An antibody Fv against a Nocardia DUF6573 protein

The most distinctive residue of this site is a proline, set in a loop just after two aspartates. It belongs to a DUF6573 family protein from Nocardia, whose sequence here may be a single domain. All structures and binding effects below are computed rather than measured, and they could be mistaken.

Target: MPDIPIAYTYSREQAIASGALRDVSDLARQAGFARPVALTEQAWTHAVAWDHDGALGQSTTGRTLVVLTMARPAIEAAYAAMADADPGSTVRAEFSVLRLVNGSTDTKPHPIALAIHYGPGDNGEPVVTIMRARES

Starting Fv: VH: QVQLKESGPGLVAPSQSLSITCTVSGLSLTSYPFNWVRQPPGKGLEWLGMIGSGTKTWYNSTLKSRLSISKDNSKSQIFLKMNSLQTIDDARYYCVRLELLDGPYFYWGQGTLVTVSA VL: QAVVTQESALTTSPGETVTLTCRSSTGAIVRGQDLNWVQEKPDHLFTGLIGAVDVRAPGVPARFSGSLIGDKAALTITGAQTEDEAIYFCALWIFRVSVFGGGTKLTVL

Co-folded model of the target and the binder:
Amino acid sequence: MPDIPIAYTYSREQAIASGALRDVSDLARQAGFARPVALTEQAWTHAVAWDHDGALGQSTTGRTLVVLTMARPAIEAAYAAMADADPGSTVRAEFSVLRLVNGSTDTKPHPIALAIHYGPGDNGEPVVTIMRARES
Amino acid sequence: QVQLKESGPGLVAPSQSLSITCTVSGLSLTSYPFNWVRQPPGKGLEWLGMIGSGTKTWYNSTLKSRLSISKDNSKSQIFLKMNSLQTIDDARYYCVRLELLDGPYFYWGQGTLVTVSA
Amino acid sequence: QAVVTQESALTTSPGETVTLTCRSSTGAIVRGQDLNWVQEKPDHLFTGLIGAVDVRAPGVPARFSGSLIGDKAALTITGAQTEDEAIYFCALWIFRVSVFGGGTKLTVL
């Protein structure tokens, strides 16, 4: 059991350790992210996971890179649209990716609605979380 | 090409006010926050304050009562005003563009020297 | 009030690898934190080198790299050159306030 006080609080570090968040920070650097990046379990399952061993040219690495590549301009645009931005700002943007859906027999790509959130991590450092748009 | 150029009075008498202008070219002031930083002769760097991409400001707490940062988006100018100058305020004053997603302090102006003398 | 601490001076030779460190009184420095390295060259020329601990600014030579070593941030110059003789400042952004270290004077002989 994580070392949590009586009021239920989970740290980002604990969420990554438990698998509730999937840390993709190293791969995200290739898509231009300077901050740590993680996907929620729902975003991973619906937009990234692939059980078909490279079939149809798909891989978890490739699918992750597509999500990250589409997420970057969405958060940049949201920051640019803010009325008054500073390093402590929190920002959310929605975007979509076209996915061959894992666990479906349909070979036609379908849009998956996602969201990206830029905000403070456990130490106040900026961190990025990618989730399904309807997840919270 | 983005450029930051500071201009100020050079010499200021003790107890007087300092006004420095940072003129920005190559981008809109509504796209980035900006900082003021100073370096006293032979010493390290001191952060003075920041103005956001809008109008919010934050100041070094030890200097807060003497500082005012503002900007004029139509002139692409950012202003630093400091009151009640003393010789301890001798420094080179810098305007610095703040990078939001990838971290601050990437783009510095050349600085402008301010000397406080009787 | 946070304090950022750096070595006051280091000496290296051309072609050598040298590492400068930066420590925060507020705790361990972590990946993605707004920790920056800034170079001051003669005639008061300041250049941002590294942001977010380990992200090299555009146009900065590849010999400059940022990393974490234990609780500290590090700036490593791999194959130092004579033009790298400069003062290097570490800056940490905390809750809309920036704190600079005292700077490390690097001499390349």

Numbering runs sequentially along each chain. Antibody residues are labeled heavy or light, and the rest are the target's. The proline, P87, starts out against heavy M50, heavy L98, heavy L100 and light W93. Each variant is compared with the parent sequence, meaning the best design so far.

Heavy G52Y + heavy L100H has a strongly unfavorable predicted effect on binding. In the parent, heavy G52 in CDR-H2 grazes D84 and A85, while heavy L100 in CDR-H3 rests against Y79, D86 and P87. The variant has no reliable docked structure. Tyrosine may crowd the loop, or histidine may be too polar for leucine's place.

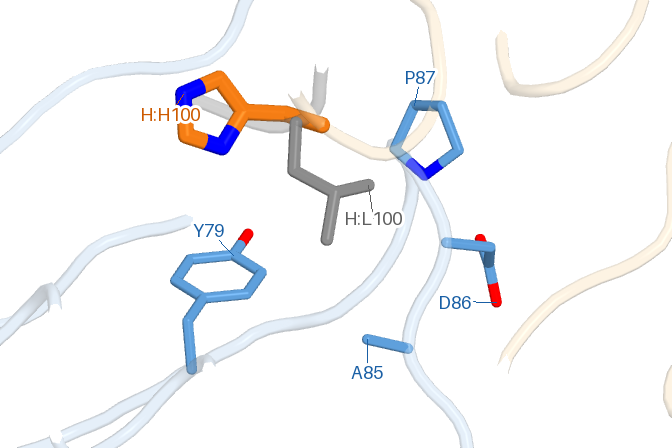
Heavy L100H, laid onto the parent's pose near Y79, D86 and P87, with the old side chain gray, the new one orange and target residues blue. Here and below, any dashes link polar atoms that lie close in one sampled model; the text counts only contacts that most of the models share.

With heavy T55N + light V30S, predicted affinity drops sharply. The backbone of heavy T55 in CDR-H2 hydrogen-bonds to D84, and light V30 in CDR-L1 leans on N123 and E125. The variant cannot be placed with confidence. Serine offers less nonpolar surface than valine, but either change could be responsible.

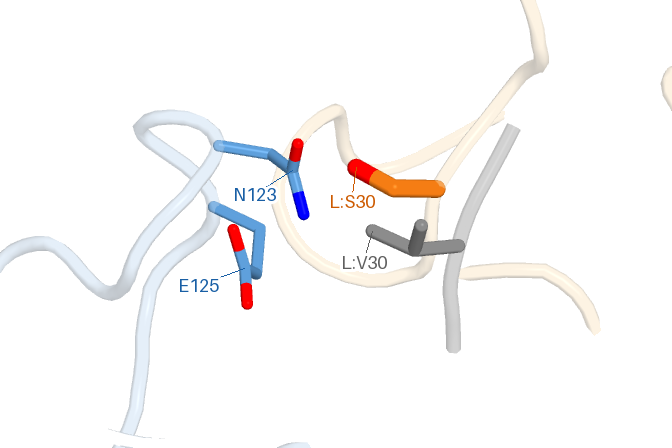
Light V30S, laid onto the parent's pose near N123 and E125.

For heavy T55I + light Q33F, the computed verdict is very unfavorable. Light Q33 in CDR-L1 normally lies against E125, a charged neighbor that may suit phenylalanine poorly. No dependable pose emerges, and since heavy T55 is replaced again, its loss remains a suspect too.

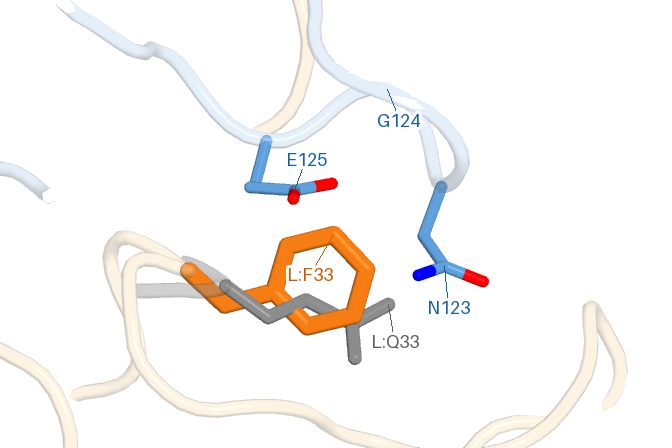
Light Q33F beside N123, G124 and E125.

The Fv bearing light G32L + light R96T is expected to bind far worse than the parent. Light G32 in CDR-L1 makes a backbone hydrogen bond to R35, and light R96 in CDR-L3 forms a salt bridge with D86. The new binding mode is uncertain, but threonine cannot supply that charge, and leucine may not fit where glycine does.

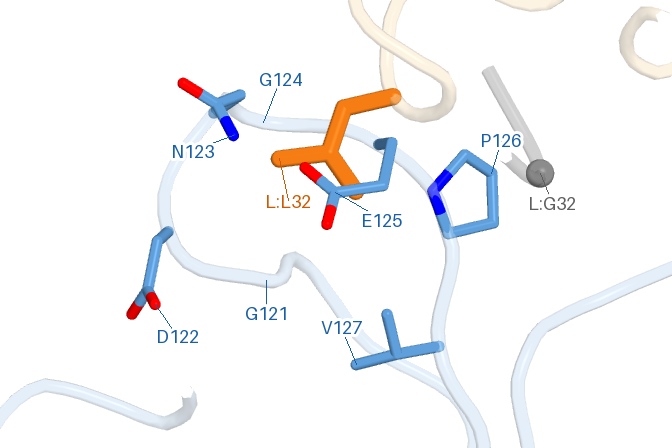
Light G32L, laid onto the parent's pose near the stretch from G121 to V127.

Heavy S53L probably leaves a weaker binder, according to the prediction. This CDR-H2 serine hydrogen-bonds to the A85 backbone through both its own backbone and its side chain. Leucine, lacking a hydroxyl, instead touches A80 and makes a backbone bond to D84. Heavy K56 gains a salt bridge with D86, but it and heavy T55 lose their backbone bonds to D84, suggesting that the loop has shifted.

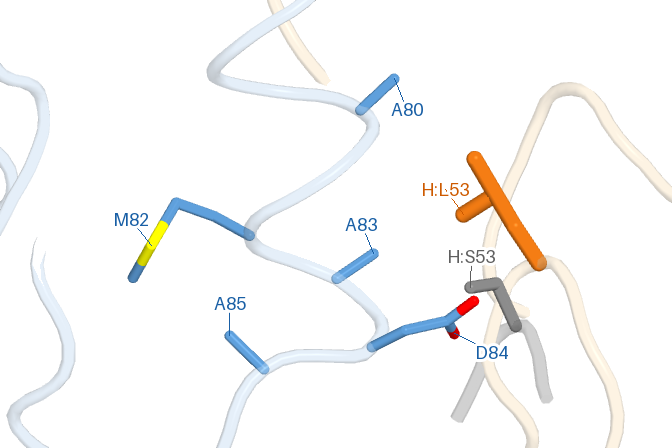
Heavy S53L near A80, D84 and A85.

The modelled effect of light Q33P is strongly unfavorable. The glutamine that meets E125 is gone, and no trustworthy pose remains. Proline restricts the backbone and removes its amide hydrogen, so it may distort CDR-L1 right beside the bond from light G32 to R35.

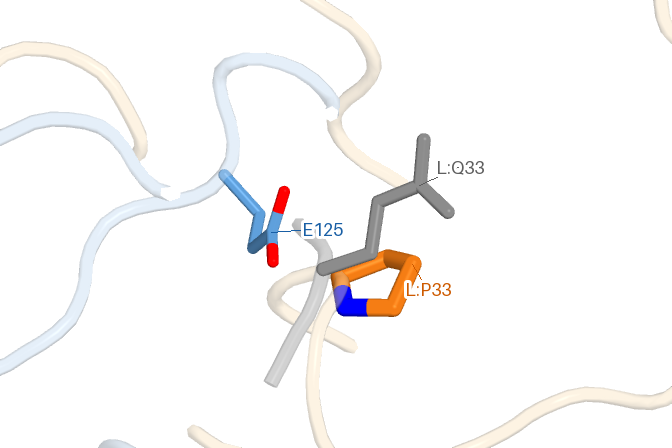
Light Q33P next to E125.

With heavy G52S, predicted affinity goes up. Where glycine only brushes the target loop, serine sits against D84 and hydrogen-bonds to it. Heavy G54 trades its bond to D84 for one to the A83 backbone, and heavy P33 in CDR-H1 reaches D86. A small hydroxyl seems well matched to this spot beside a carboxylate. The change is carried forward.

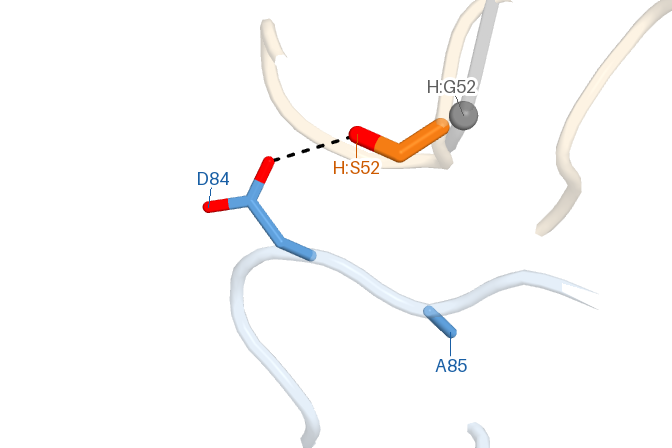
Heavy G52S beside D84 and A85.

On heavy L101F + light W93Y, the computed verdict is favorable. In CDR-H3, heavy L101 touches R72, E76 and Y118 and makes a backbone bond to R35. Phenylalanine settles against I75, E76 and Y118, a partly hydrophobic surface suited to a ring. In CDR-L3, tyrosine keeps tryptophan's contact with P87 and adds hydrogen bonds to D86 and the G88 backbone. Either could account for the gain, and both join the parent sequence.

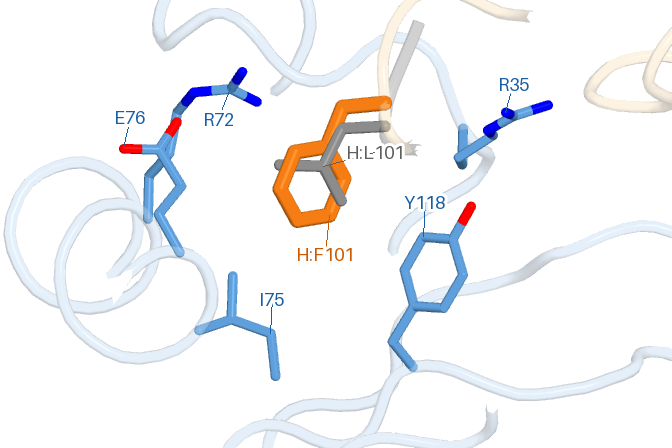
Heavy L101F among R35, R72, I75, E76 and Y118.

The Fv carrying heavy L98D is predicted to bind worse than the parent. This CDR-H3 leucine presses against P87, which aspartate hardly reaches. Heavy M50 picks up contact with the proline, but a charge beside that nonpolar ring is probably a poor trade.

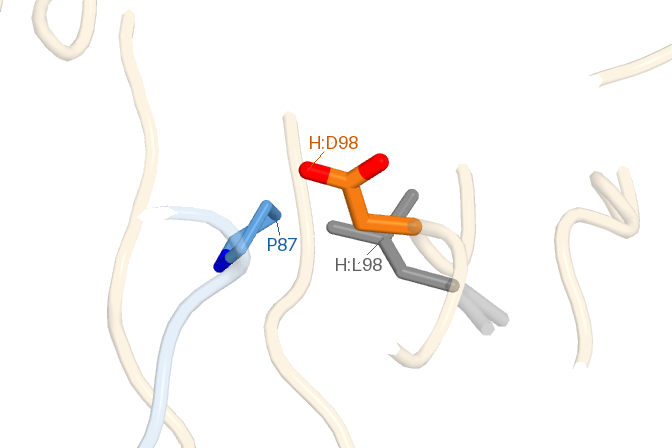
Heavy L98D beside P87.

Heavy F101N leaves what is predicted to be a much weaker binder, with no credible docked structure. A small polar amide presumably cannot cover I75 and Y118 as the ring does.

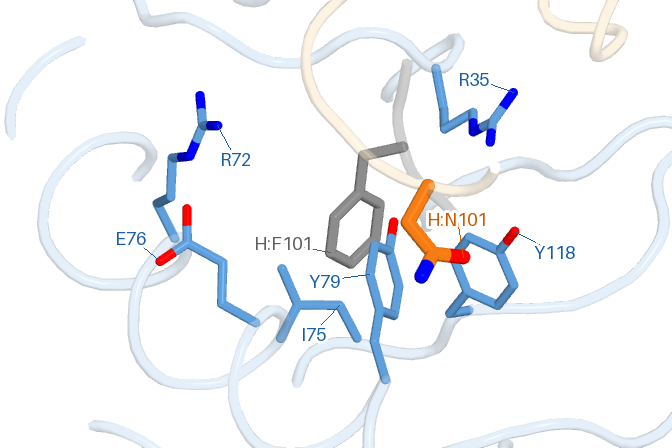
Heavy F101N near I75, E76, Y79 and Y118.

The predicted effect of heavy L100I + heavy G103P, both in CDR-H3, is about neutral. Isoleucine preserves the backbone bonds to R35 and Y118 and the contacts with Y79 and P87, and also touches A85 and D86. Glycine only skims R35, so little is lost when proline makes no lasting contact. The parent stays.

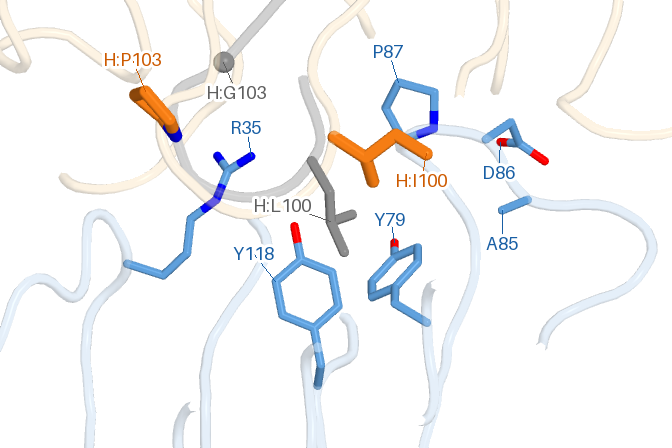
Heavy L100I + heavy G103P near R35, Y79, P87 and Y118.

With heavy M50H + light A52Y, expected affinity falls steeply. Heavy M50 in CDR-H2 lies against D86, and light A52 in CDR-L2 just reaches A34 and R35. The variant's placement is unresolved. Either ring might be hard to accommodate where a flexible or tiny side chain sits.

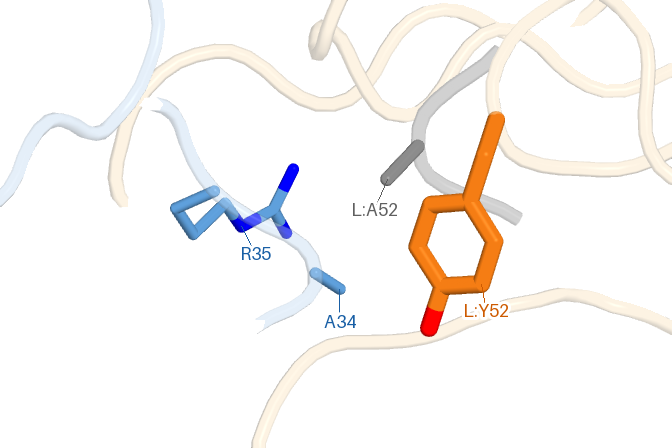
Light A52Y near A34 and R35.

For heavy D102W + light D34I, the modelled verdict is very unfavorable. Heavy D102 in CDR-H3 has only a glancing contact with A34 in this parent, whereas tryptophan meets F33, R72, I75 and E76 and hydrogen-bonds to E76. In CDR-L1, isoleucine touches P87 and P126 but gives up the salt bridge from light D34 to R35. That lost charge pair may outweigh the added packing, though neither change is tested alone.

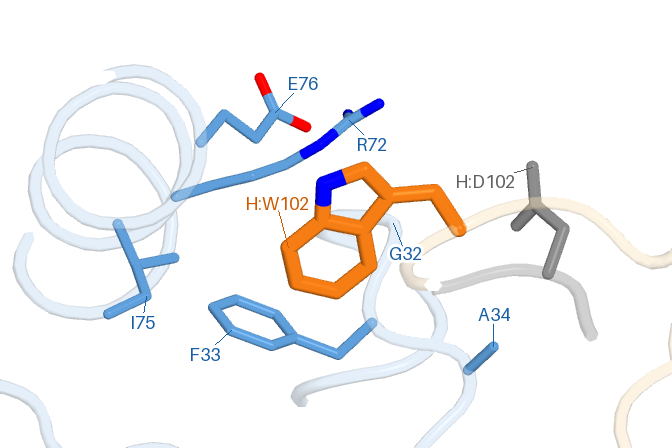
Heavy D102W among F33, R72, I75 and E76.

The Fv with heavy G54N + heavy F101Y is computed to hold the target far less well than the parent. In CDR-H2, asparagine touches D84 but loses glycine's backbone bond to A83. Tyrosine leaves I75, E76 and Y118 for Y79 and a backbone bond to R35. Heavy P33 and heavy M50 also let go of the proline loop, so one or both changes seem to unseat the interface.

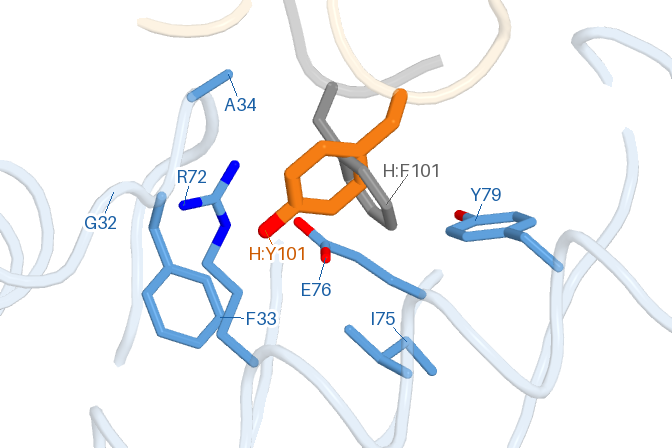
Heavy F101Y near I75, E76 and Y79.

Heavy S53T + heavy K56H leaves a roughly equal binder in the prediction. Threonine keeps a hydroxyl and reproduces serine's bonds to A85. Further along CDR-H2, histidine still touches D84, with a side-chain hydrogen bond replacing lysine's backbone one. A few neighboring contacts shift, and the parent is retained.

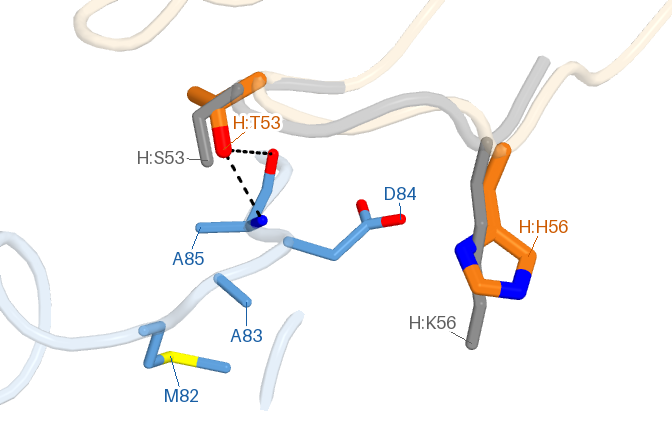
Heavy S53T + heavy K56H near A83, D84 and A85.

Light Q33H + light V97Q has a favorable predicted effect. By now the glutamine at light 33 makes only faint contact with the target. Histidine nestles against N123 and E125 and hydrogen-bonds to the N123 backbone, which phenylalanine and proline side chains cannot do. Light 97 in CDR-L3 has no steady contact before or after, so histidine is the likelier contributor, although an indirect effect is possible. Both changes are kept.

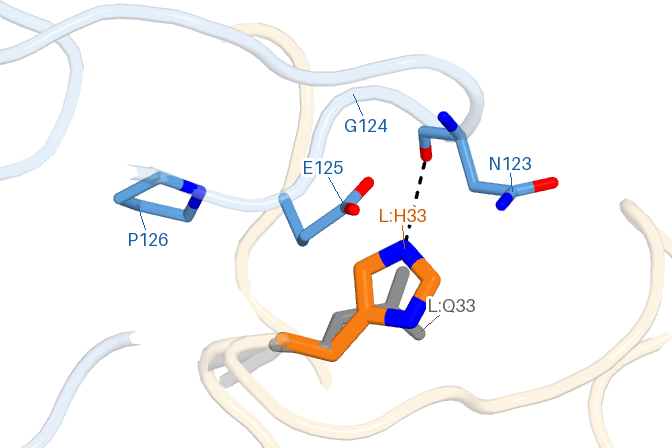
Light Q33H beside N123, E125 and P126.

With heavy S53L + heavy G103P, predicted affinity is about flat. Leucine again gives up the bonds to A85, this time touching A80 and A83 and bonding backbone to backbone with A83. Proline grazes A34, as glycine does. The contacts do not settle why leucine is tolerated here after its probable cost earlier. Neither change is kept.

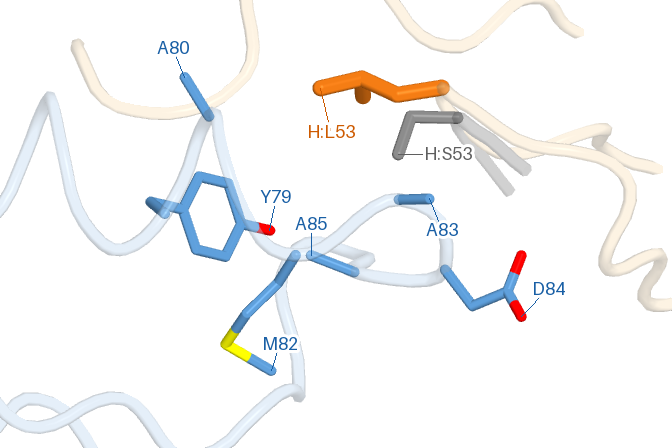
Heavy S53L near A80, A83 and A85.

The best design overall carries heavy G52S + heavy L101F + light Q33H + light W93Y + light V97Q. It is predicted to bind far better than the starting Fv, with a confidently modelled interface.

Final Fv: VH: QVQLKESGPGLVAPSQSLSITCTVSGLSLTSYPFNWVRQPPGKGLEWLGMISSGTKTWYNSTLKSRLSISKDNSKSQIFLKMNSLQTIDDARYYCVRLELFDGPYFYWGQGTLVTVSA VL: QAVVTQESALTTSPGETVTLTCRSSTGAIVRGHDLNWVQEKPDHLFTGLIGAVDVRAPGVPARFSGSLIGDKAALTITGAQTEDEAIYFCALYIFRQSVFGGGTKLTVL

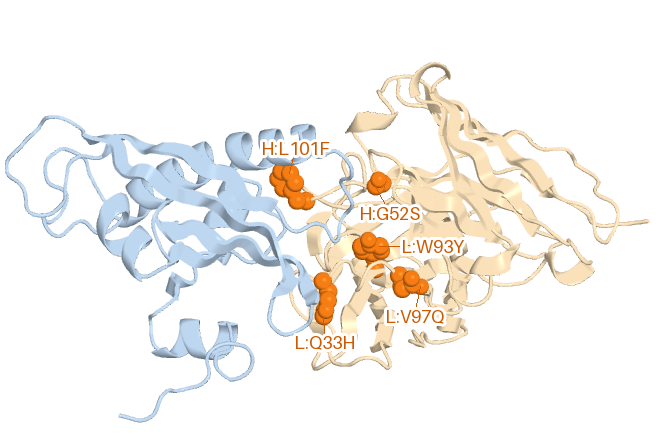
The final complex, with the target pale blue, the Fv pale orange and side chains that differ from the start as orange spheres.

For this target, the predictions favor nonpolar cover around P87, from leucine at heavy 98 and leucine or isoleucine at heavy 100. The neighboring aspartates call for polar partners: a small serine at heavy 52 for D84, and tyrosine at light 93 and arginine at light 96 for D86. Serine or threonine at heavy 53 bonds to the A85 backbone. Phenylalanine at heavy 101 covers I75 and Y118, histidine at light 33 meets N123, and aspartate at light 34 pairs with R35.

The clearest things to avoid are aspartate at heavy 98, asparagine at heavy 101 and proline at light 33. On the weaker evidence of paired changes, the predictions also favor keeping the salt bridges to R35 and D86, retaining heavy T55, and leaving heavy 52, heavy 54, light 32 and light 52 small.